# Shaping a minibinder for a tautomerase family protein

A phenylalanine near the end of the chain stands out on this target, a tautomerase family protein from Bacteroidota: several side chains of the starting minibinder gather around its ring. All structures and binding effects here are computed, not measured.

Target: MVEELTTIALKIEGLPDTDFVRSTAWTYIHEYEAENVFKGGRPQNANGITVEISVFKGGLDFDRKGKLIESFTHVIQKNTQNRMPIYILIKEFETEDWGVLGKRITLDELFNPTHTKPI

Starting binder: NEDEEFYERILKRIMELGRRYEKNGFILKHLILLAQLLYEVKERGFTEEDRRGFEELVEAFEEGPKKGREAARRVIKESTSPDVVLAAQILASV

In silico complex, binder last:
């Protein structure tokens, strides 16, 4: 699933599907037990998946965001047999809203390959 | 060292493009990827084809995204350097 989602993300961004480019796309999986999921402060014992995608502001236009949402939803539906709600959240960040080592990152620092950049 | 001098010279030009397109996160991301690739190639050592290819791509992009994309598409078809082809592939969709 994650590998297929990564392939789709690269395609939508018009990036080549190579090991170098794929290595810049990081995915983190968080799993929660059903008893730790609450609605209105009450346990629901419900299944669901939420995908959060972080991009630079302007990194995806309206049409690309729509394609990303649709394609991710289809891949996840296939892998979950369409048996749970699927939410796709796209978050945009200004570069100056990224803090590194206690300071806002500068534009020039984004080009420094020695910095860790899990975007 | 010639590789470090070339790297720093081309990186400065890429960073200046980053400043020009600071509000365009799509272009900015592609420029950041280009800078990361340039660094990795510097660590392995630039061939003469690498030097020509990276310089040509950056020079074309300095004239604007349209010229940059046109040069990138030609470089993909013509270059014998895998690293320059990858750099051109990164820039071709911008």
């Amino acid at each position: 699933m994650v590998e297929e989602l990564t392939t789709i993300a690269l395609k939508i961004e018009g990036l080549p599907d190579t090991d170098f480019v794929r290595s810049t796309a990081w995915t983190y999986i968080h799993e929660y037990e059903a008893e730790n999921v609450f609605k209105g402060g009450r346990p629901q014992n419900a299944n669901g998946i939420t995908v959060e995608i972080s991009v630079f502001k302007g990194g995806l236009d309206f049409d690309r965001k729509g394609k990303l949402i649709e394609s991710f939803t289809h891949v996840i539906q296939k892998n979950t047999q369409n048996r749970m709600p699927i939410y796709i959240l796209i978050k945009e960040f200004e570069t100056e809203d990224w803090g590194v080592l206690g300071k806002r990152i500068t534009l020039d620092e984004l080009f420094n390959p020695t910095h860790t950049k899990p975007i | 060292n010639e590789d470090e001098e070339f790297y720093e010279r081309i990186l400065k030009r890429i960073m200046e493009l980053g400043r020009r397109y600071e509000k365009n996160g799509f272009i900015l991301k592609h420029l950041i990827l280009l800078a990361q690739l340039l660094y990795e190639v510097k660590e392995r050592g630039f061939t003469e084809e690498d030097r020509r290819g990276f310089e040509e791509l950056v020079e074309a992009f300095e004239e604007g995204p349209k010229k940059g994309r046109e040069a990138a598409r030609r470089v993909i078809k013509e270059s014998t350097s895998p690293d320059v082809v990858l750099a051109a592939q990164i820039l071709a969709s911008v």

That phenylalanine is target F111. Each mutant is built on the best design so far and compared with it. All substitutions are in the binder and are discarded unless stated otherwise.

## Mutant 1

What do I14V, R19K, E22Y and L28T do together? They make a far poorer predicted binder, with no reliable placement. Binder I14 and L28 originally touch target F111, so shrinking both may loosen the hydrophobic fit. Binder R19's salt bridge to target D108 could also suffer.

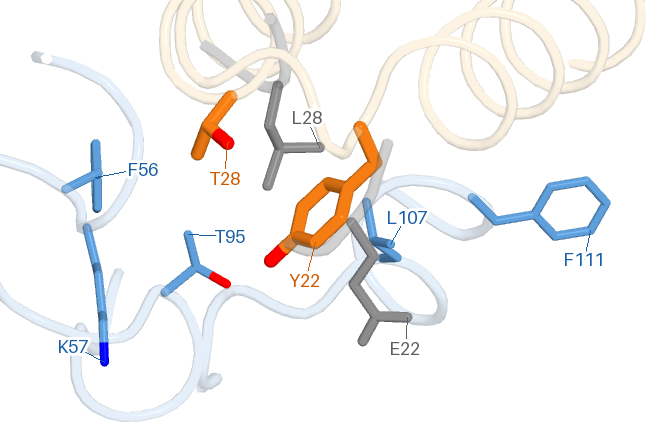
L28T and E22Y near target F56, L107 and F111, with old side chains gray, new ones orange and target residues blue. The close-ups each come from a single predicted structure, whose polar contacts are dashed; only those that persist from model to model count as bonds in the text.

## Mutant 2

Is there room for G18W and L37W? The mutant is a far poorer predicted binder and cannot be confidently positioned. Binder G18 grazes target L107 and F111, while binder L37 rests on target F20. Either tryptophan might crowd its neighbours.

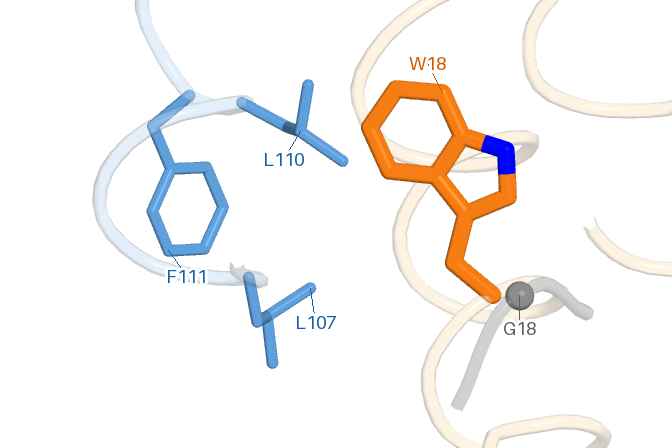
G18W beside target L107, L110 and F111.

## Mutant 3

How do F26W, I32T and E59K fare? They give a poorer predicted binder whose placement is uncertain. Beforehand, binder F26 meets target E13, G59 and R64, binder I32 meets target F56, L110 and F111, and binder E59 makes no lasting contact. No single cause can be isolated.

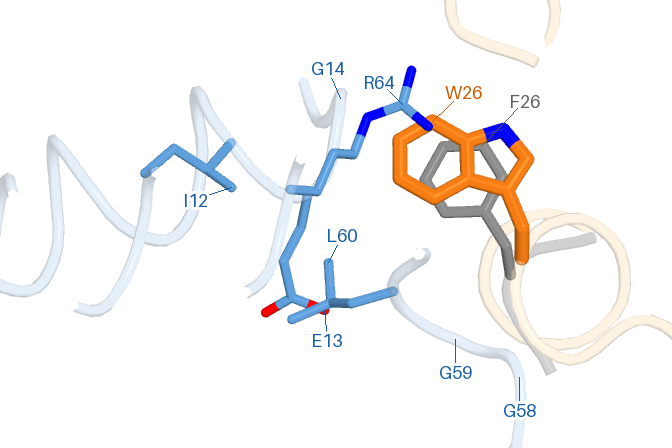
F26W near target E13, G59 and R64.

## Mutant 4

What follows from Y7L, L33F, L86M and S93M? The mutant is a comparable predicted binder and is not kept. Binder F33 adds target V21 to its partners, but binder M86 loses target P16 and F20, and binder M93 trades a hydrogen bond for wider packing. Binder L7 reaches target P113 as the pose shifts. Gains and losses may cancel.

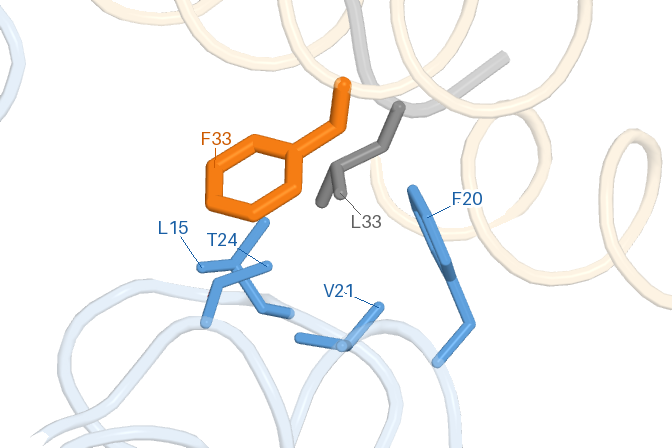
L33F among target L15, F20, V21 and T24.

## Mutant 5

What about G25I, L31I and E40D? The result is a far poorer predicted binder, lacking a dependable pose. Binder G25 normally hydrogen-bonds to target K57, backbone to backbone, and a branched side chain could obstruct that approach. The other substitutions alter side chains touching target F111 and F20.

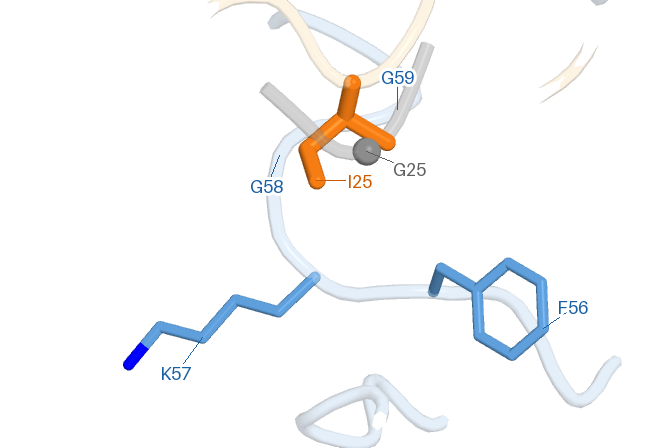
G25I beside target F56, K57 and G58.

## Mutant 6

How do M15Q, I32T and Q36W combine? They make a better predicted binder, and all are carried forward. Where binder Q36 touches only target F20, tryptophan also reaches target T24 and P113 and hydrogen-bonds to the target L110 backbone. Binder Q15 adds a hydrogen bond to the target D108 backbone. These gains plausibly outweigh binder T32 losing target F56.

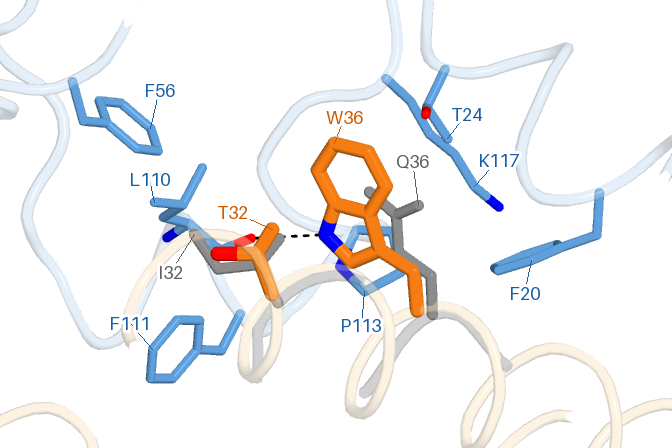
Q36W and I32T near target F20, T24, L110 and P113.

## Mutant 7

What happens with F26W and H30K? This pair yields a better predicted binder and is kept. Binder W26 retains target E13 and R64 but loses G59, and binder K30 preserves histidine's hydrogen bond to the target E13 backbone. The contacts explain little, though lysine may suit that acidic neighbour. F26W also appears in mutant 3, so its company evidently matters.

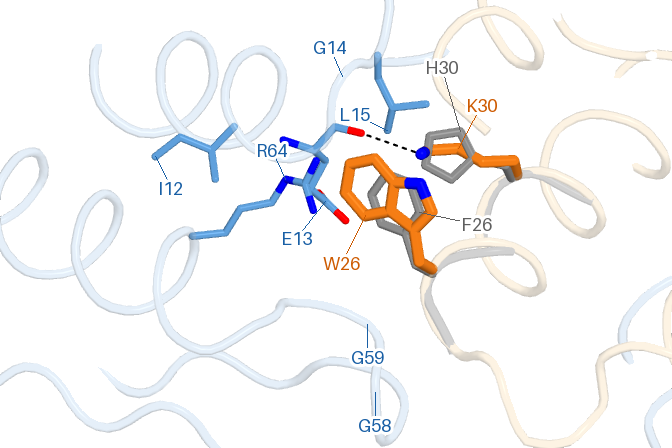
F26W and H30K near target E13, L15 and R64.

## Mutant 8

Where do E22R, A35G, F61L and A71V lead? A better predicted binder emerges and becomes the best design so far. Binder G35 only brushes target F111, which alanine packs against, while binder L28 and W36 gain that ring and W36 also reaches target W98. Removing the methyl group may let them settle closer. Binder positions 22, 61 and 71 scarcely meet the target, if at all, but could contribute indirectly.

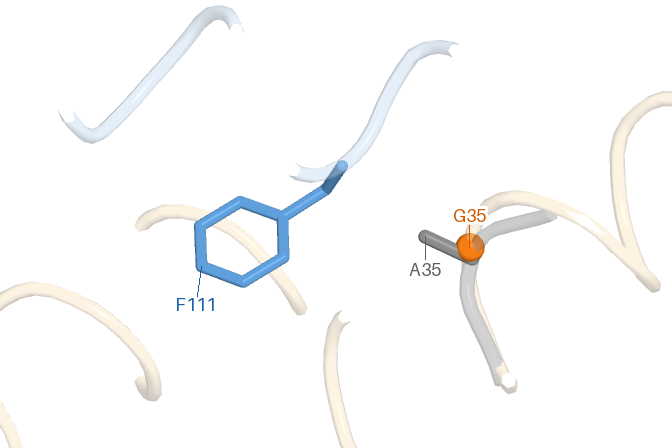
A35G beside target F111.

## Mutant 9

What is the effect of W26H, W36T and E40Y? The mutant is a far poorer predicted binder, with no trustworthy placement. Threonine probably cannot fill binder W36's space among target T24, W98, F111 and P113. The smaller ring near target R64 and the new one near target F20 may also matter.

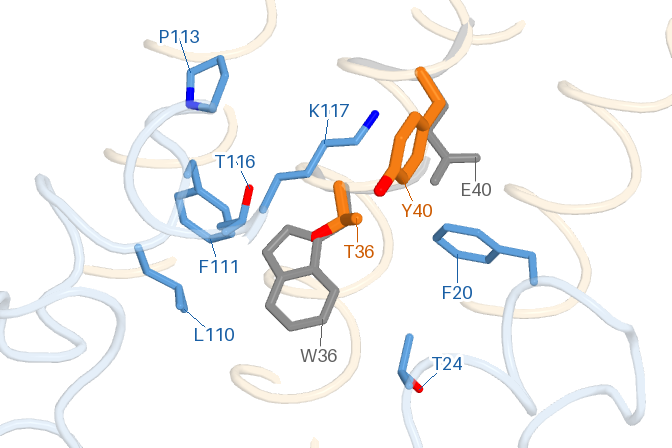
W36T and E40Y near target F20, T24, F111 and P113.

## Mutant 10

How does the binder take Q15R, R22I, W36V and Y39D? It becomes a poorer predicted binder. Binder V36 touches only target F20 and cannot supply tryptophan's side-chain hydrogen bonding, while binder D39 loses tyrosine's hold on target P113 and T114. A new hydrogen bond from binder R15 to the target F111 backbone apparently cannot compensate.

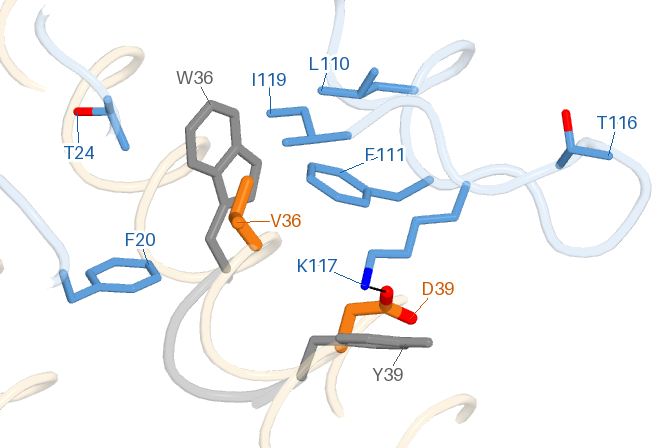
W36V and Y39D near target F20, L110 and F111.

## Mutant 11

What comes of W26F with L31F? They produce a far poorer predicted binder, although both positions keep their partners. Binder W36 loses target F111 and K117, so the larger residue at binder position 31 may disturb packing around F111.

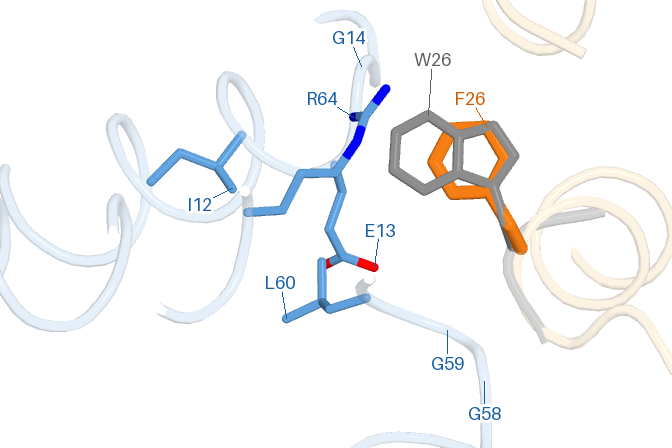
W26F near target E13, G58 and R64.

## Mutant 12

And L31F with Q89N? This mutant is a poorer predicted binder. Binder F31 and N89 still touch target F111 and P16, respectively, but binder W36 loses target W98. The drop is smaller than in mutant 11, hinting that tryptophan at binder position 26 helps, though Q89N clouds the comparison.

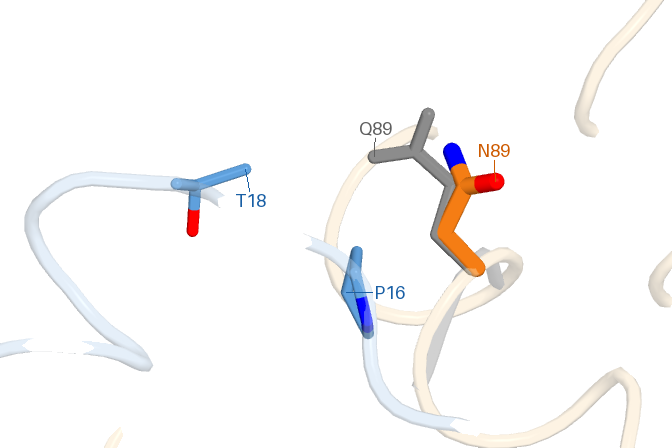
Q89N beside target P16 and T18.

## Mutant 13

What do W26F, L28Q, W36Y and Y39S bring? They give a far poorer predicted binder. Polar binder Q28 loses target L107 and F111, binder Y36 lacks tryptophan's hydrogen bonds, and binder S39 loses target P113 and T114. Thinner coverage of this largely nonpolar surface is a likely cause.

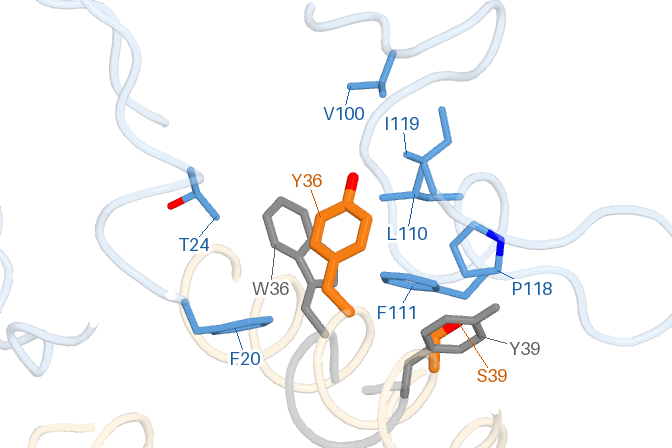
W36Y and Y39S near target L110, F111, P118 and I119.

## Mutant 14

How do L33V and I90W perform? The outcome is a far poorer predicted binder, whose position is unresolved. Valine may fall short of binder L33's partners, target L15 and T24. Tryptophan may be too bulky where binder I90 fits against target P16, F20 and V21.

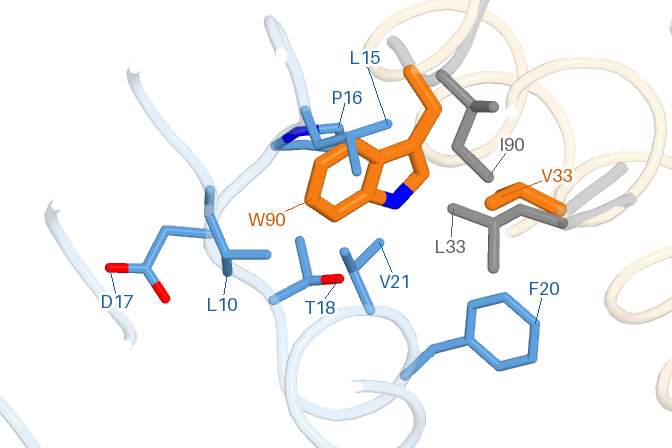
I90W and L33V near target L15, P16 and F20, with the mutant overlaid on the earlier design's pose.

## Mutant 15

What changes with R19V, L31Y and I90M? The design becomes a far poorer predicted binder. Binder V19 cannot form arginine's salt bridge to target D108, and binder Y31 only skims target F111. These losses seem to outweigh binder M90's added contact with target L15.

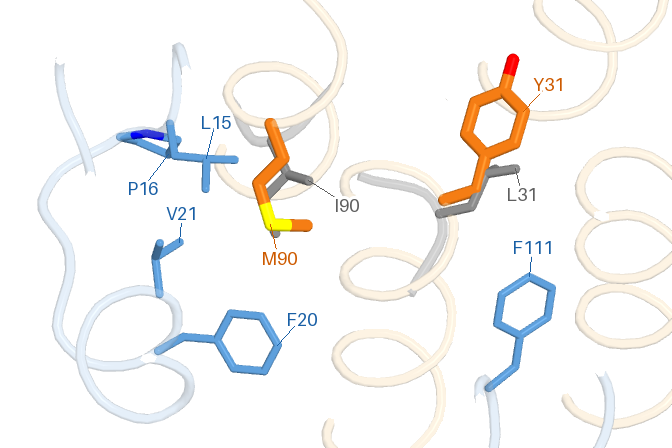
I90M and L31Y near target L15, P16, F20 and F111.

## Mutant 16

What results from Y7H, R19Y and Y39F? Together they make a far poorer predicted binder. Binder F39 keeps target P113 and T114, and binder position 7 has little contact to lose. Suspicion falls on the missing salt bridge between binder position 19 and target D108, although binder L28 and W36 also lose target F111.

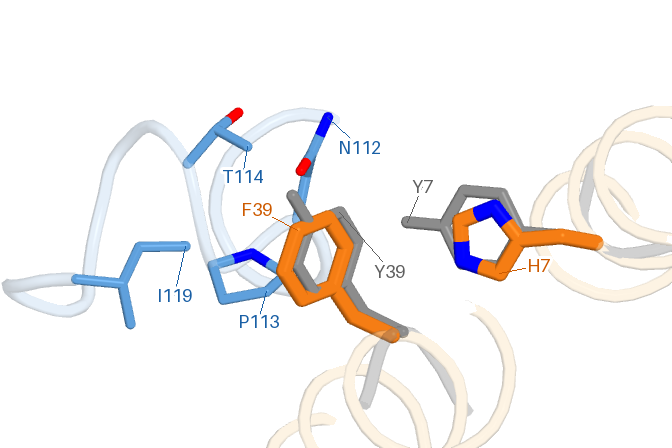
Y39F and Y7H near target N112, P113 and T114.

## Mutant 17

How do I14Y, K29P, L33V and L86E play out? This is a far poorer predicted binder. Proline removes binder K29's salt bridge to target E13 and may distort helix 2, since the nearby backbone hydrogen bonds to target K57 and G58 vanish. Binder Y14 hardly meets target F111, binder V33 loses target T24, and binder E86 exchanges target P16 for a hydrogen bond to target T18.

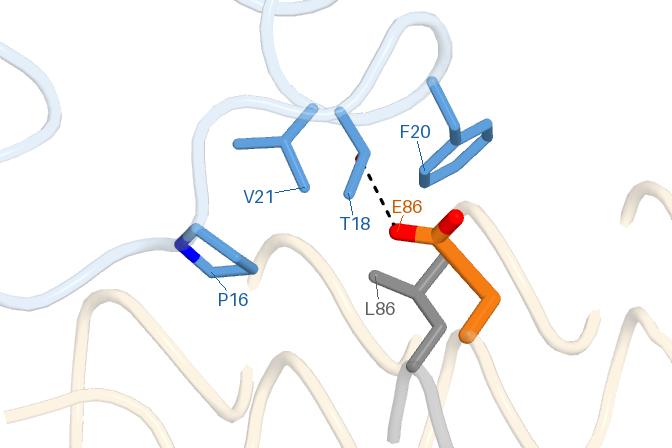
L86E near target P16, T18 and F20.

## What the target wants

Mutant 8 is the best overall, a far better predicted binder than the start, with a confidently modelled interface. It carries M15Q, E22R, F26W, H30K, I32T, A35G, Q36W, F61L and A71V.

Final binder: NEDEEFYERILKRIQELGRRYRKNGWILKKLTLLGWLLYEVKERGFTEEDRRGFEELVEALEEGPKKGREVARRVIKESTSPDVVLAAQILASV

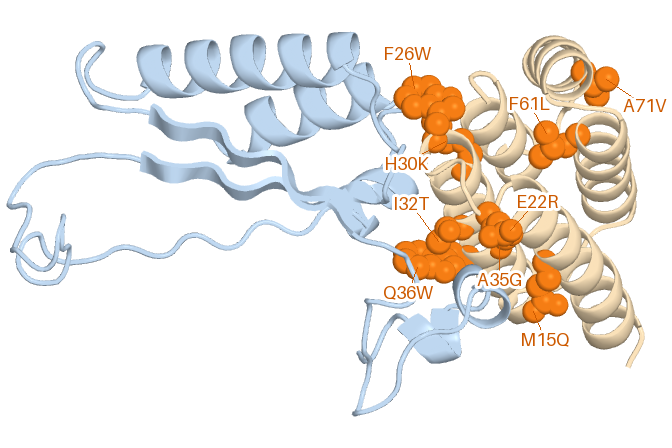
The final complex, with the target pale blue, the binder pale orange and side chains differing from the start as orange spheres.

Because substitutions come in groups, individual preferences remain inferences. The predictions favor aliphatic side chains at binder positions 11, 14, 28 and 31 around target F111. They favor tryptophan at binder position 36, combining broad packing with hydrogen bonding, and a ring at 39 against target P113. Binder L33, L37, L86 and I90 supply moderately sized hydrophobic groups for the patch around target L15, P16 and F20.

For polar contacts, the predictions favor binder Q15 and R19 facing target D108, and binder K29 and K30 near target E13. Binder G25 and W26 pair their backbones with the target's K57–G58 loop.

They disfavor losing the salt bridges, replacing binder W36 or W26 with smaller residues, adding bulk at binder positions 18, 25 or 31, and placing proline within helix 2.